Researcher: The target is translation initiation factor IF-1: MAKKDGAIEVEGRVVEPLPNAMFRIELENGHKVLAHISGKMRQHYIRILPEDRVVVELSPYDLSRGRIVYRYK

The starting nanobody is: QVQLQESGGGLVQAGGSLRLSCAASGSSGILLIMDWDRQAPGKQRELVATIGPLGRTKYADSVKGRFTISRDNAKNTVYLQMNSLKPEDTAVYYCNALDLAPDRPAVRYWGQGTQVTVSS

A model of the two together, with the target as the first chain:
Amino acid sequence: MAKKDGAIEVEGRVVEPLPNAMFRIELENGHKVLAHISGKMRQHYIRILPEDRVVVELSPYDLSRGRIVYRYK
Amino acid sequence: QVQLQESGGGLVQAGGSLRLSCAASGSSGILLIMDWDRQAPGKQRELVATIGPLGRTKYADSVKGRFTISRDNAKNTVYLQMNSLKPEDTAVYYCNALDLAPDRPAVRYWGQGTQVTVSS
């Protein structure tokens, strides 16, 4: 039921950048997510570095994939 | 194994309020989504309210402004404050949660339900 409502936002830690503007994110329980930066963050020139704390919008249909939508600071 | 225990249901007069609670135990992962669904006799189960791990909420149109979902992540407990209750809110209310563990697919768990009956 709740998966069909779209975005699941969760906090994670940036582990490393990957090819094709992707990033490996690790959640507090060790779950790994491959994520790209959101268009809004790219538009504002937000840079993502290892160890940054971020909010990732997980796909309800593929929880190993997501979109970085916020960087804490 | 995640176990969900609902409480707080009962009989209440129209215009009244009830607060439902649902405590989760046994999670080895992150409870990504915690929801309240309801099912009235002869009707399909419907989503009432949902809350994510960072507190983002969504509500069914029929309950907006009257119901408030909240969660206490330290206690793995979700609440549903139901105000201005109507007879149409009469249903069995089910707590459910999506649990994400690090190395297996996410699993959705369901409580056994609690009856809410609103008399006119």

Modeller: All structures and binding effects here are computed, not measured.

Researcher: Numbering each chain sequentially, what does I33A+G52S do to the nanobody?

Modeller: Predicted affinity is about unchanged, so the starting design remains the baseline. In CDR1, Ala33 gives up isoleucine's contact with target Ile8, while Ser52 in CDR2 just reaches target Glu9.

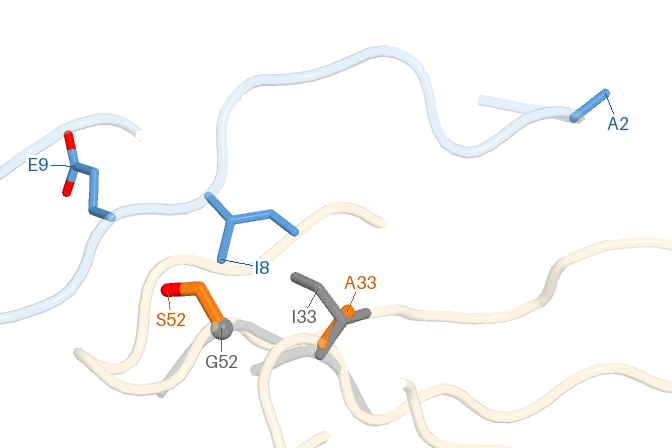
I33A+G52S near target Ala2, Ile8 and Glu9, with old side chains gray, new ones orange and target residues blue. In every panel, a dashed line is a polar contact in that particular model; some don't hold up in repeat predictions, and the text doesn't count them.

Researcher: What about A101P+P102R, in CDR3?

Modeller: Predicted affinity rises sharply, making this the baseline. Pro102 lay against target Asn29; Arg102 adds Gly30 and a backbone hydrogen bond to His31. Pro101 grazes target Asn29 and His31 as alanine did. Moving the proline may shape the loop for that bond, but neither mutation is isolated.

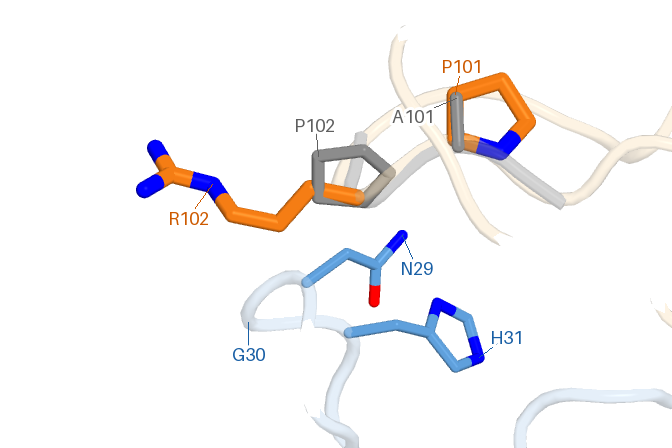
A101P+P102R beside target Asn29, Gly30 and His31.

Researcher: And R102H+R108Y?

Modeller: The calculation strongly disfavors it. His102 still rests on target Asn29 and Gly30 but loses the bond to His31, a plausible cost. Position 108, also in CDR3, has no stable contact with either side chain.

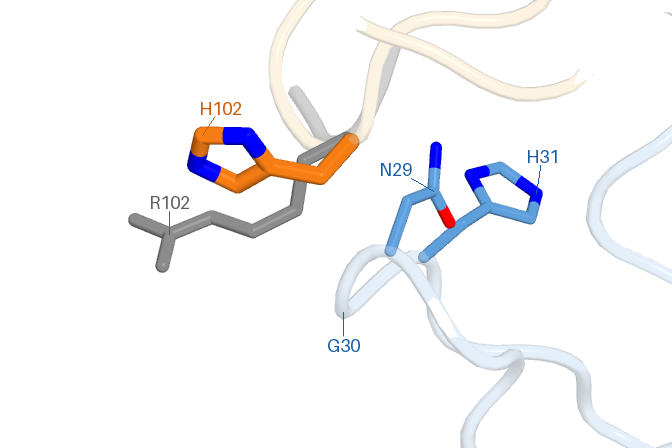
R102H beside target Asn29, Gly30 and His31.

Researcher: How does G52L+P101S+R102K fare?

Modeller: Predicted affinity falls steeply. The mutant has no reliable placement on the target, so contacts cannot tell us whether the added CDR2 bulk or the altered CDR3 is responsible.

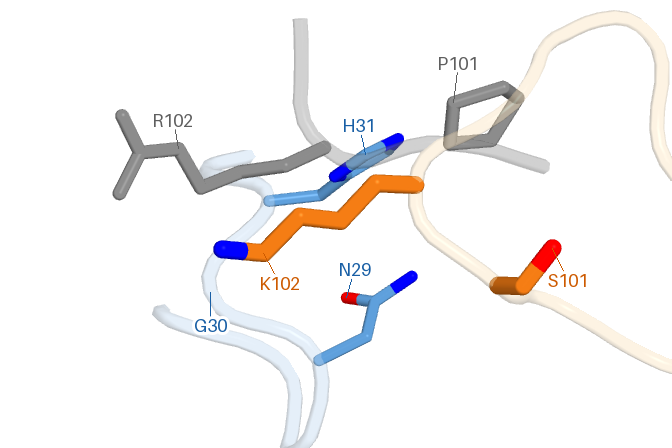
P101S and R102K with target Asn29, Gly30 and His31.

Researcher: What happens with R102K+D103G?

Modeller: It is disfavored by the calculation. Lys102 keeps target Gly30 but loses Asn29 and the His31 bond, while Gly103 brushes His31, which aspartate did not. Positive charge alone seems insufficient at 102, although glycine may also loosen the loop.

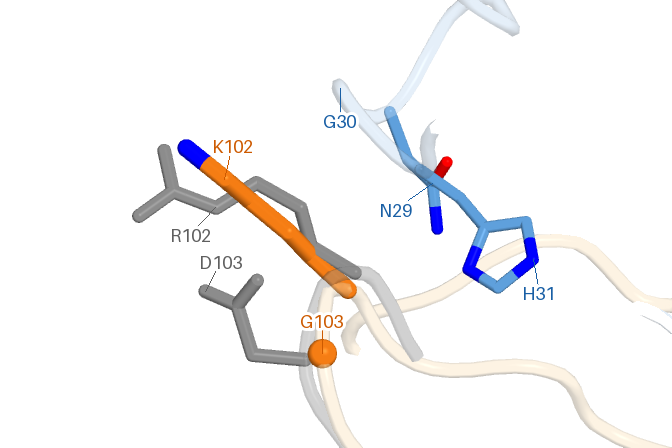
R102K+D103G near target Asn29, Gly30 and His31.

Researcher: And P53Y+P101H?

Modeller: Predicted affinity falls. In CDR2, Pro53 touched target Ile8 and Val10; Tyr53 keeps Val10 and hydrogen-bonds to Glu28 instead. His101 gains a backbone bond to target His31, and binder Leu54 reaches target Glu11. Perhaps losing the rigid prolines outweighs these gains.

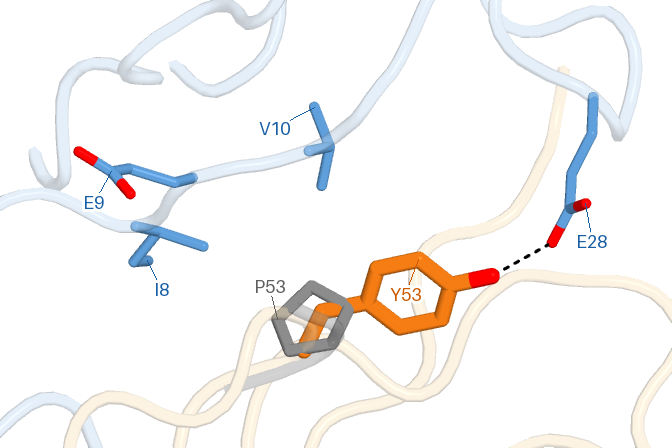
P53Y among target Ile8, Glu9, Val10 and Glu28.

Researcher: What does I33A+G52Q give?

Modeller: The calculation favors it, and it becomes the baseline. Where glycine made no contact, Gln52 hydrogen-bonds to the backbone of target Ala7 and Glu9 and lies against Ile8. Its amide suits exposed backbone at the start of a strand. Ala33 only skims target Asp5 and Ile8, and binder Asp35 gains a salt bridge to target Lys4. I33A brought no gain alongside serine, which points to glutamine, though on a different baseline.

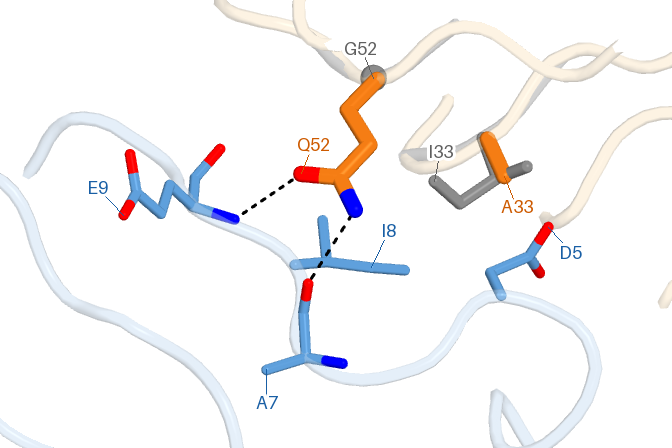
I33A+G52Q with target Asp5, Ala7, Ile8 and Glu9.

Researcher: How about P101S+R102P?

Modeller: Predicted affinity drops. Ser101 keeps proline's faint contacts, and Pro102 still meets target Asn29 and Gly30. The His31 bond disappears, as it did with histidine and lysine, suggesting that arginine helps position this backbone.

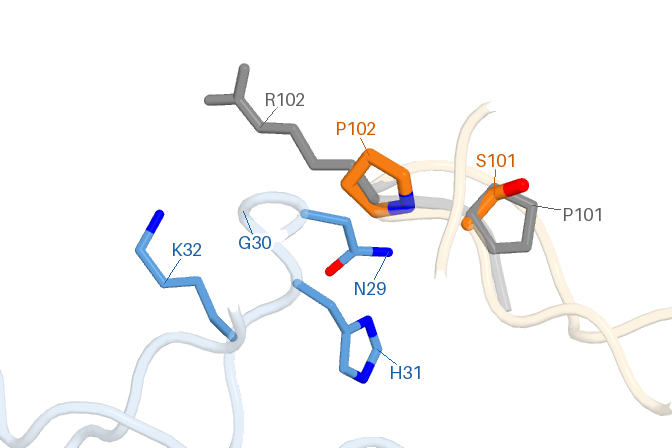
P101S+R102P beside target Asn29, Gly30, His31 and Lys32.

Researcher: And L32F+L54V+L98F?

Modeller: This is heavily disfavored by the calculation, with no dependable complex to inspect. In the baseline, Leu32 sits against target Ile8, Leu58 and Leu63; Leu54 against Glu9, Val10 and Val55; and Leu98 lightly against Met1, Asp5 and Ile8. The replacements remain hydrophobic, so shape may matter.

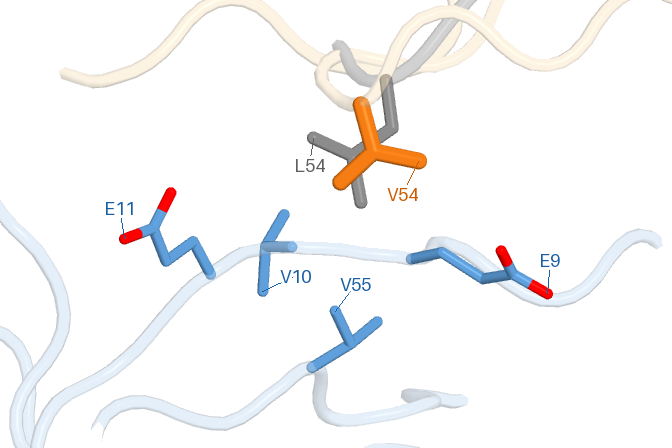
L54V near target Glu9, Val10, Glu11 and Val55.

Researcher: What comes of G29K+P101V?

Modeller: A large fall in predicted affinity. Both positions keep their marginal contacts, 29 with target Asn29 and 101 with Asn29 and His31. However, the backbone bond to target His31 passes from binder Arg102 to Asp103, hinting that CDR3 shifts without its proline.

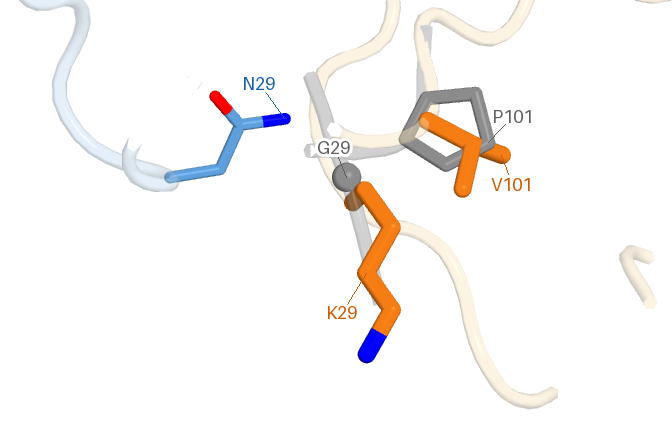
G29K+P101V around target Asn29.

Researcher: And L98D+R108F?

Modeller: The calculation strongly disfavors this pair. Asp98 loses leucine's light contacts. Arg108, which in this baseline forms a salt bridge with target Asp5 despite nearby Lys4, becomes a phenylalanine with no stable partner. Binder Leu54 gains target Glu11, but Leu32 loses Leu58 and Arg56 loses its salt bridge to Glu9. Removing a positive charge and adding a negative one probably suits this largely acidic surface poorly.

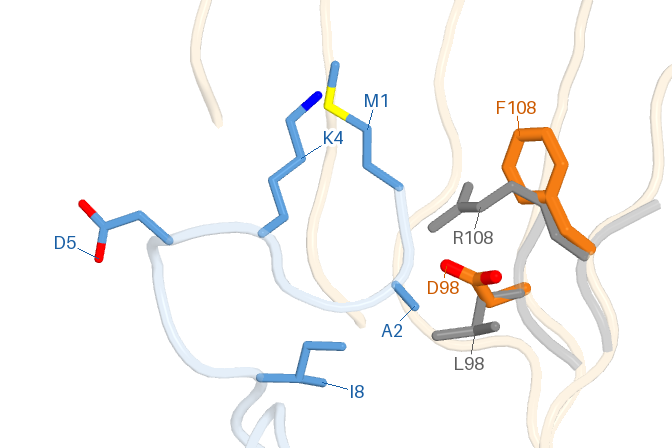
L98D+R108F near target Met1, Ala2, Lys4, Asp5 and Ile8.

Researcher: How does L32S+R102P do?

Modeller: Predicted affinity plunges, and the docking becomes uncertain. R102P already appeared in a more mildly disfavored mutant, so placing small, polar serine opposite the target's hydrophobic Ile8, Leu58 and Leu63 likely adds a cost.

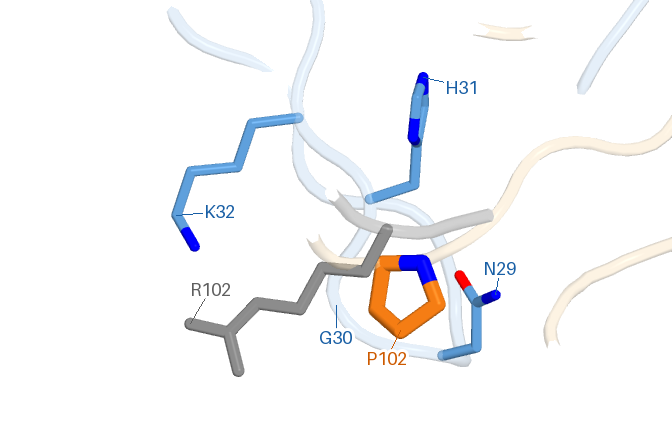
R102P with target Asn29, Gly30, His31 and Lys32.

Researcher: What about S28T+L100S?

Modeller: It is markedly disfavored by the calculation. Ser100 retains the backbone bond to target Asn29 but loses leucine's packing against His31 and Leu63, suggesting that the side chain matters too. Thr28 newly grazes target Asn29 and binder Leu98 reaches Leu63, while binder Asp35 loses target Lys4 and Arg108 moves away from that like charge.

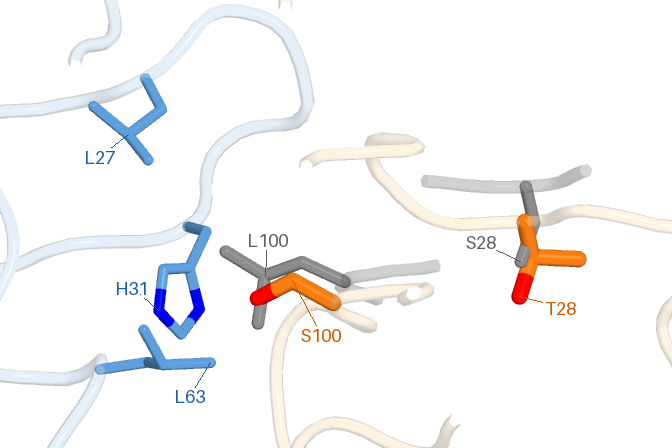
S28T+L100S with target Leu27, His31 and Leu63.

Researcher: And Q52K+L54N?

Modeller: Predicted affinity falls a long way, with no trustworthy binding arrangement. Lysine lacks the amide that bonded to the target backbone, and asparagine is a polar substitute beside target Val10 and Val55. Either could be responsible.

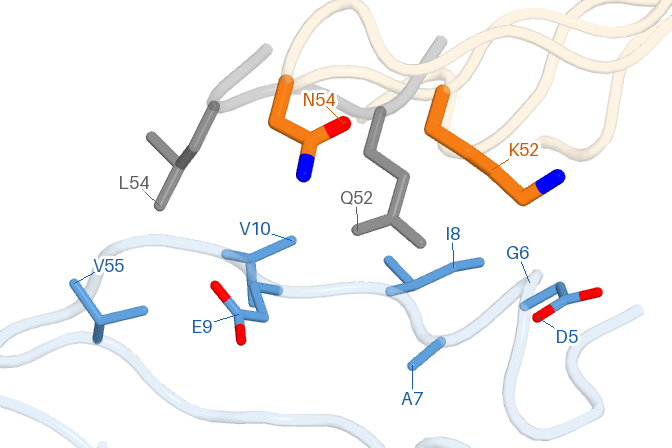
Q52K+L54N along target Ala7, Ile8, Glu9, Val10 and Val55.

Researcher: What is the result for L54W+L98K+L100M?

Modeller: The calculation weighs heavily against it and cannot place it reliably. Three contacting leucines change at once, so crowding by tryptophan, lysine's charge and methionine's flexibility all remain possible explanations.

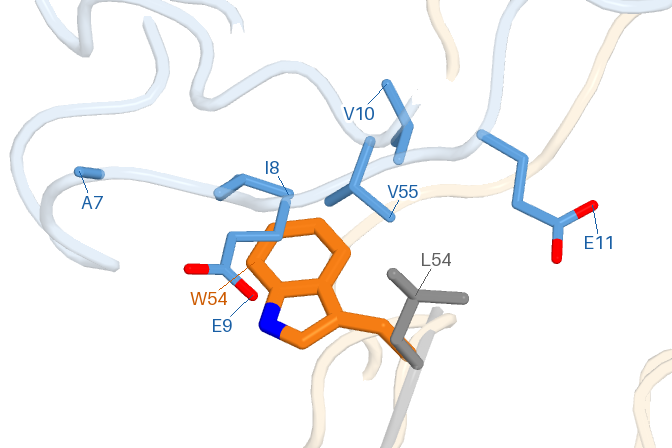
L54W, laid onto the earlier design's pose, near target Ile8, Glu9, Val10, Glu11 and Val55.

Researcher: And L54H+R108K?

Modeller: Predicted affinity drops sharply, again without a credible complex. Lys108 preserves the charge that paired with target Asp5, which casts more suspicion on His54. Every mutant replacing Leu54 has fared poorly, though always with other mutations present.

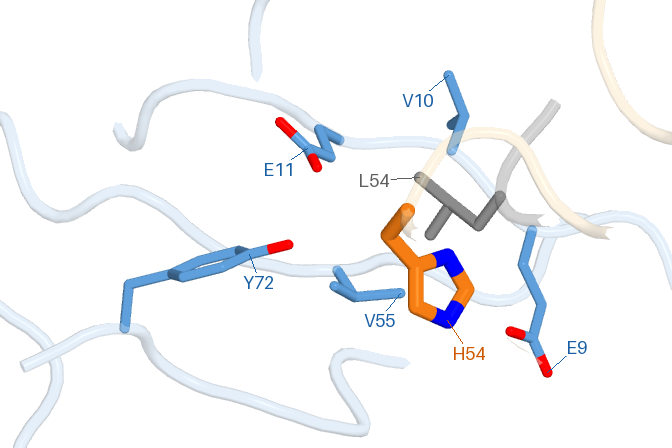
L54H near target Glu9, Val10, Glu11 and Val55.

Researcher: How about A33V+D35G+P53I?

Modeller: It is favored by the calculation and becomes the baseline. Val33 sits firmly against target Asp5 and Ile8, which alanine only skimmed. Gly35 gives up the salt bridge to target Lys4 but also removes a negative charge near Asp5. Ile53 touches target Glu9 and Val10 lightly, giving up proline's closer packing, while binder Leu32 gains Val10 and Leu54 gains Glu11. Better filling and less repulsion could explain the result, but the contributions cannot be separated.

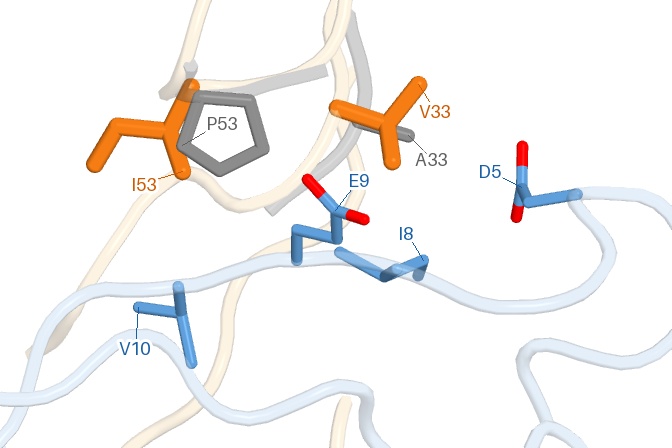
A33V and P53I with target Asp5, Ile8, Glu9 and Val10.

Researcher: Which design comes out best overall?

Modeller: That one, with a confidently modelled interface and far higher predicted affinity than the start. It carries I33V+D35G+G52Q+P53I+A101P+P102R: QVQLQESGGGLVQAGGSLRLSCAASGSSGILLVMGWDRQAPGKQRELVATIQILGRTKYADSVKGRFTISRDNAKNTVYLQMNSLKPEDTAVYYCNALDLPRDRPAVRYWGQGTQVTVSS

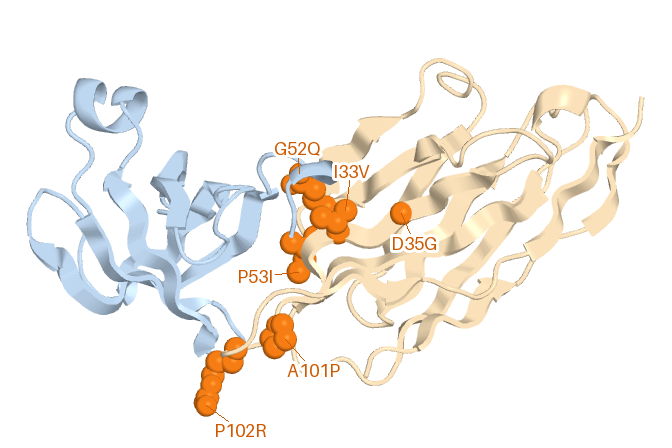
The final complex, with the target pale blue, the binder pale orange and side chains that differ from the start as orange spheres.

Researcher: What does this target want from a binder?

Modeller: The predictions favor aliphatic side chains over its strands: binder Leu32 against target Ile8, Val10 and Leu58, Val33 against Ile8, and Leu54 against Val10 and Val55. Binder Gln52 supplies an amide for the backbone of target Ala7 and Glu9.

Around the target's Asn29 turn, they favor binder Leu100, Pro101 and Arg102, with backbone bonds from 100 to Asn29 and from 102 to His31. Binder Ile30, never varied, covers target Leu27 to Asn29. Binder Arg56 and Arg108 pair with target Glu9 and Asp5, and Leu98 rests on Ala2.

They argue against polar or aromatic replacements for the contacting leucines, acidic residues near target Asp5, and disturbing binder Pro101 and Arg102. Because the mutations all came in combination, these preferences are inferences about individual positions.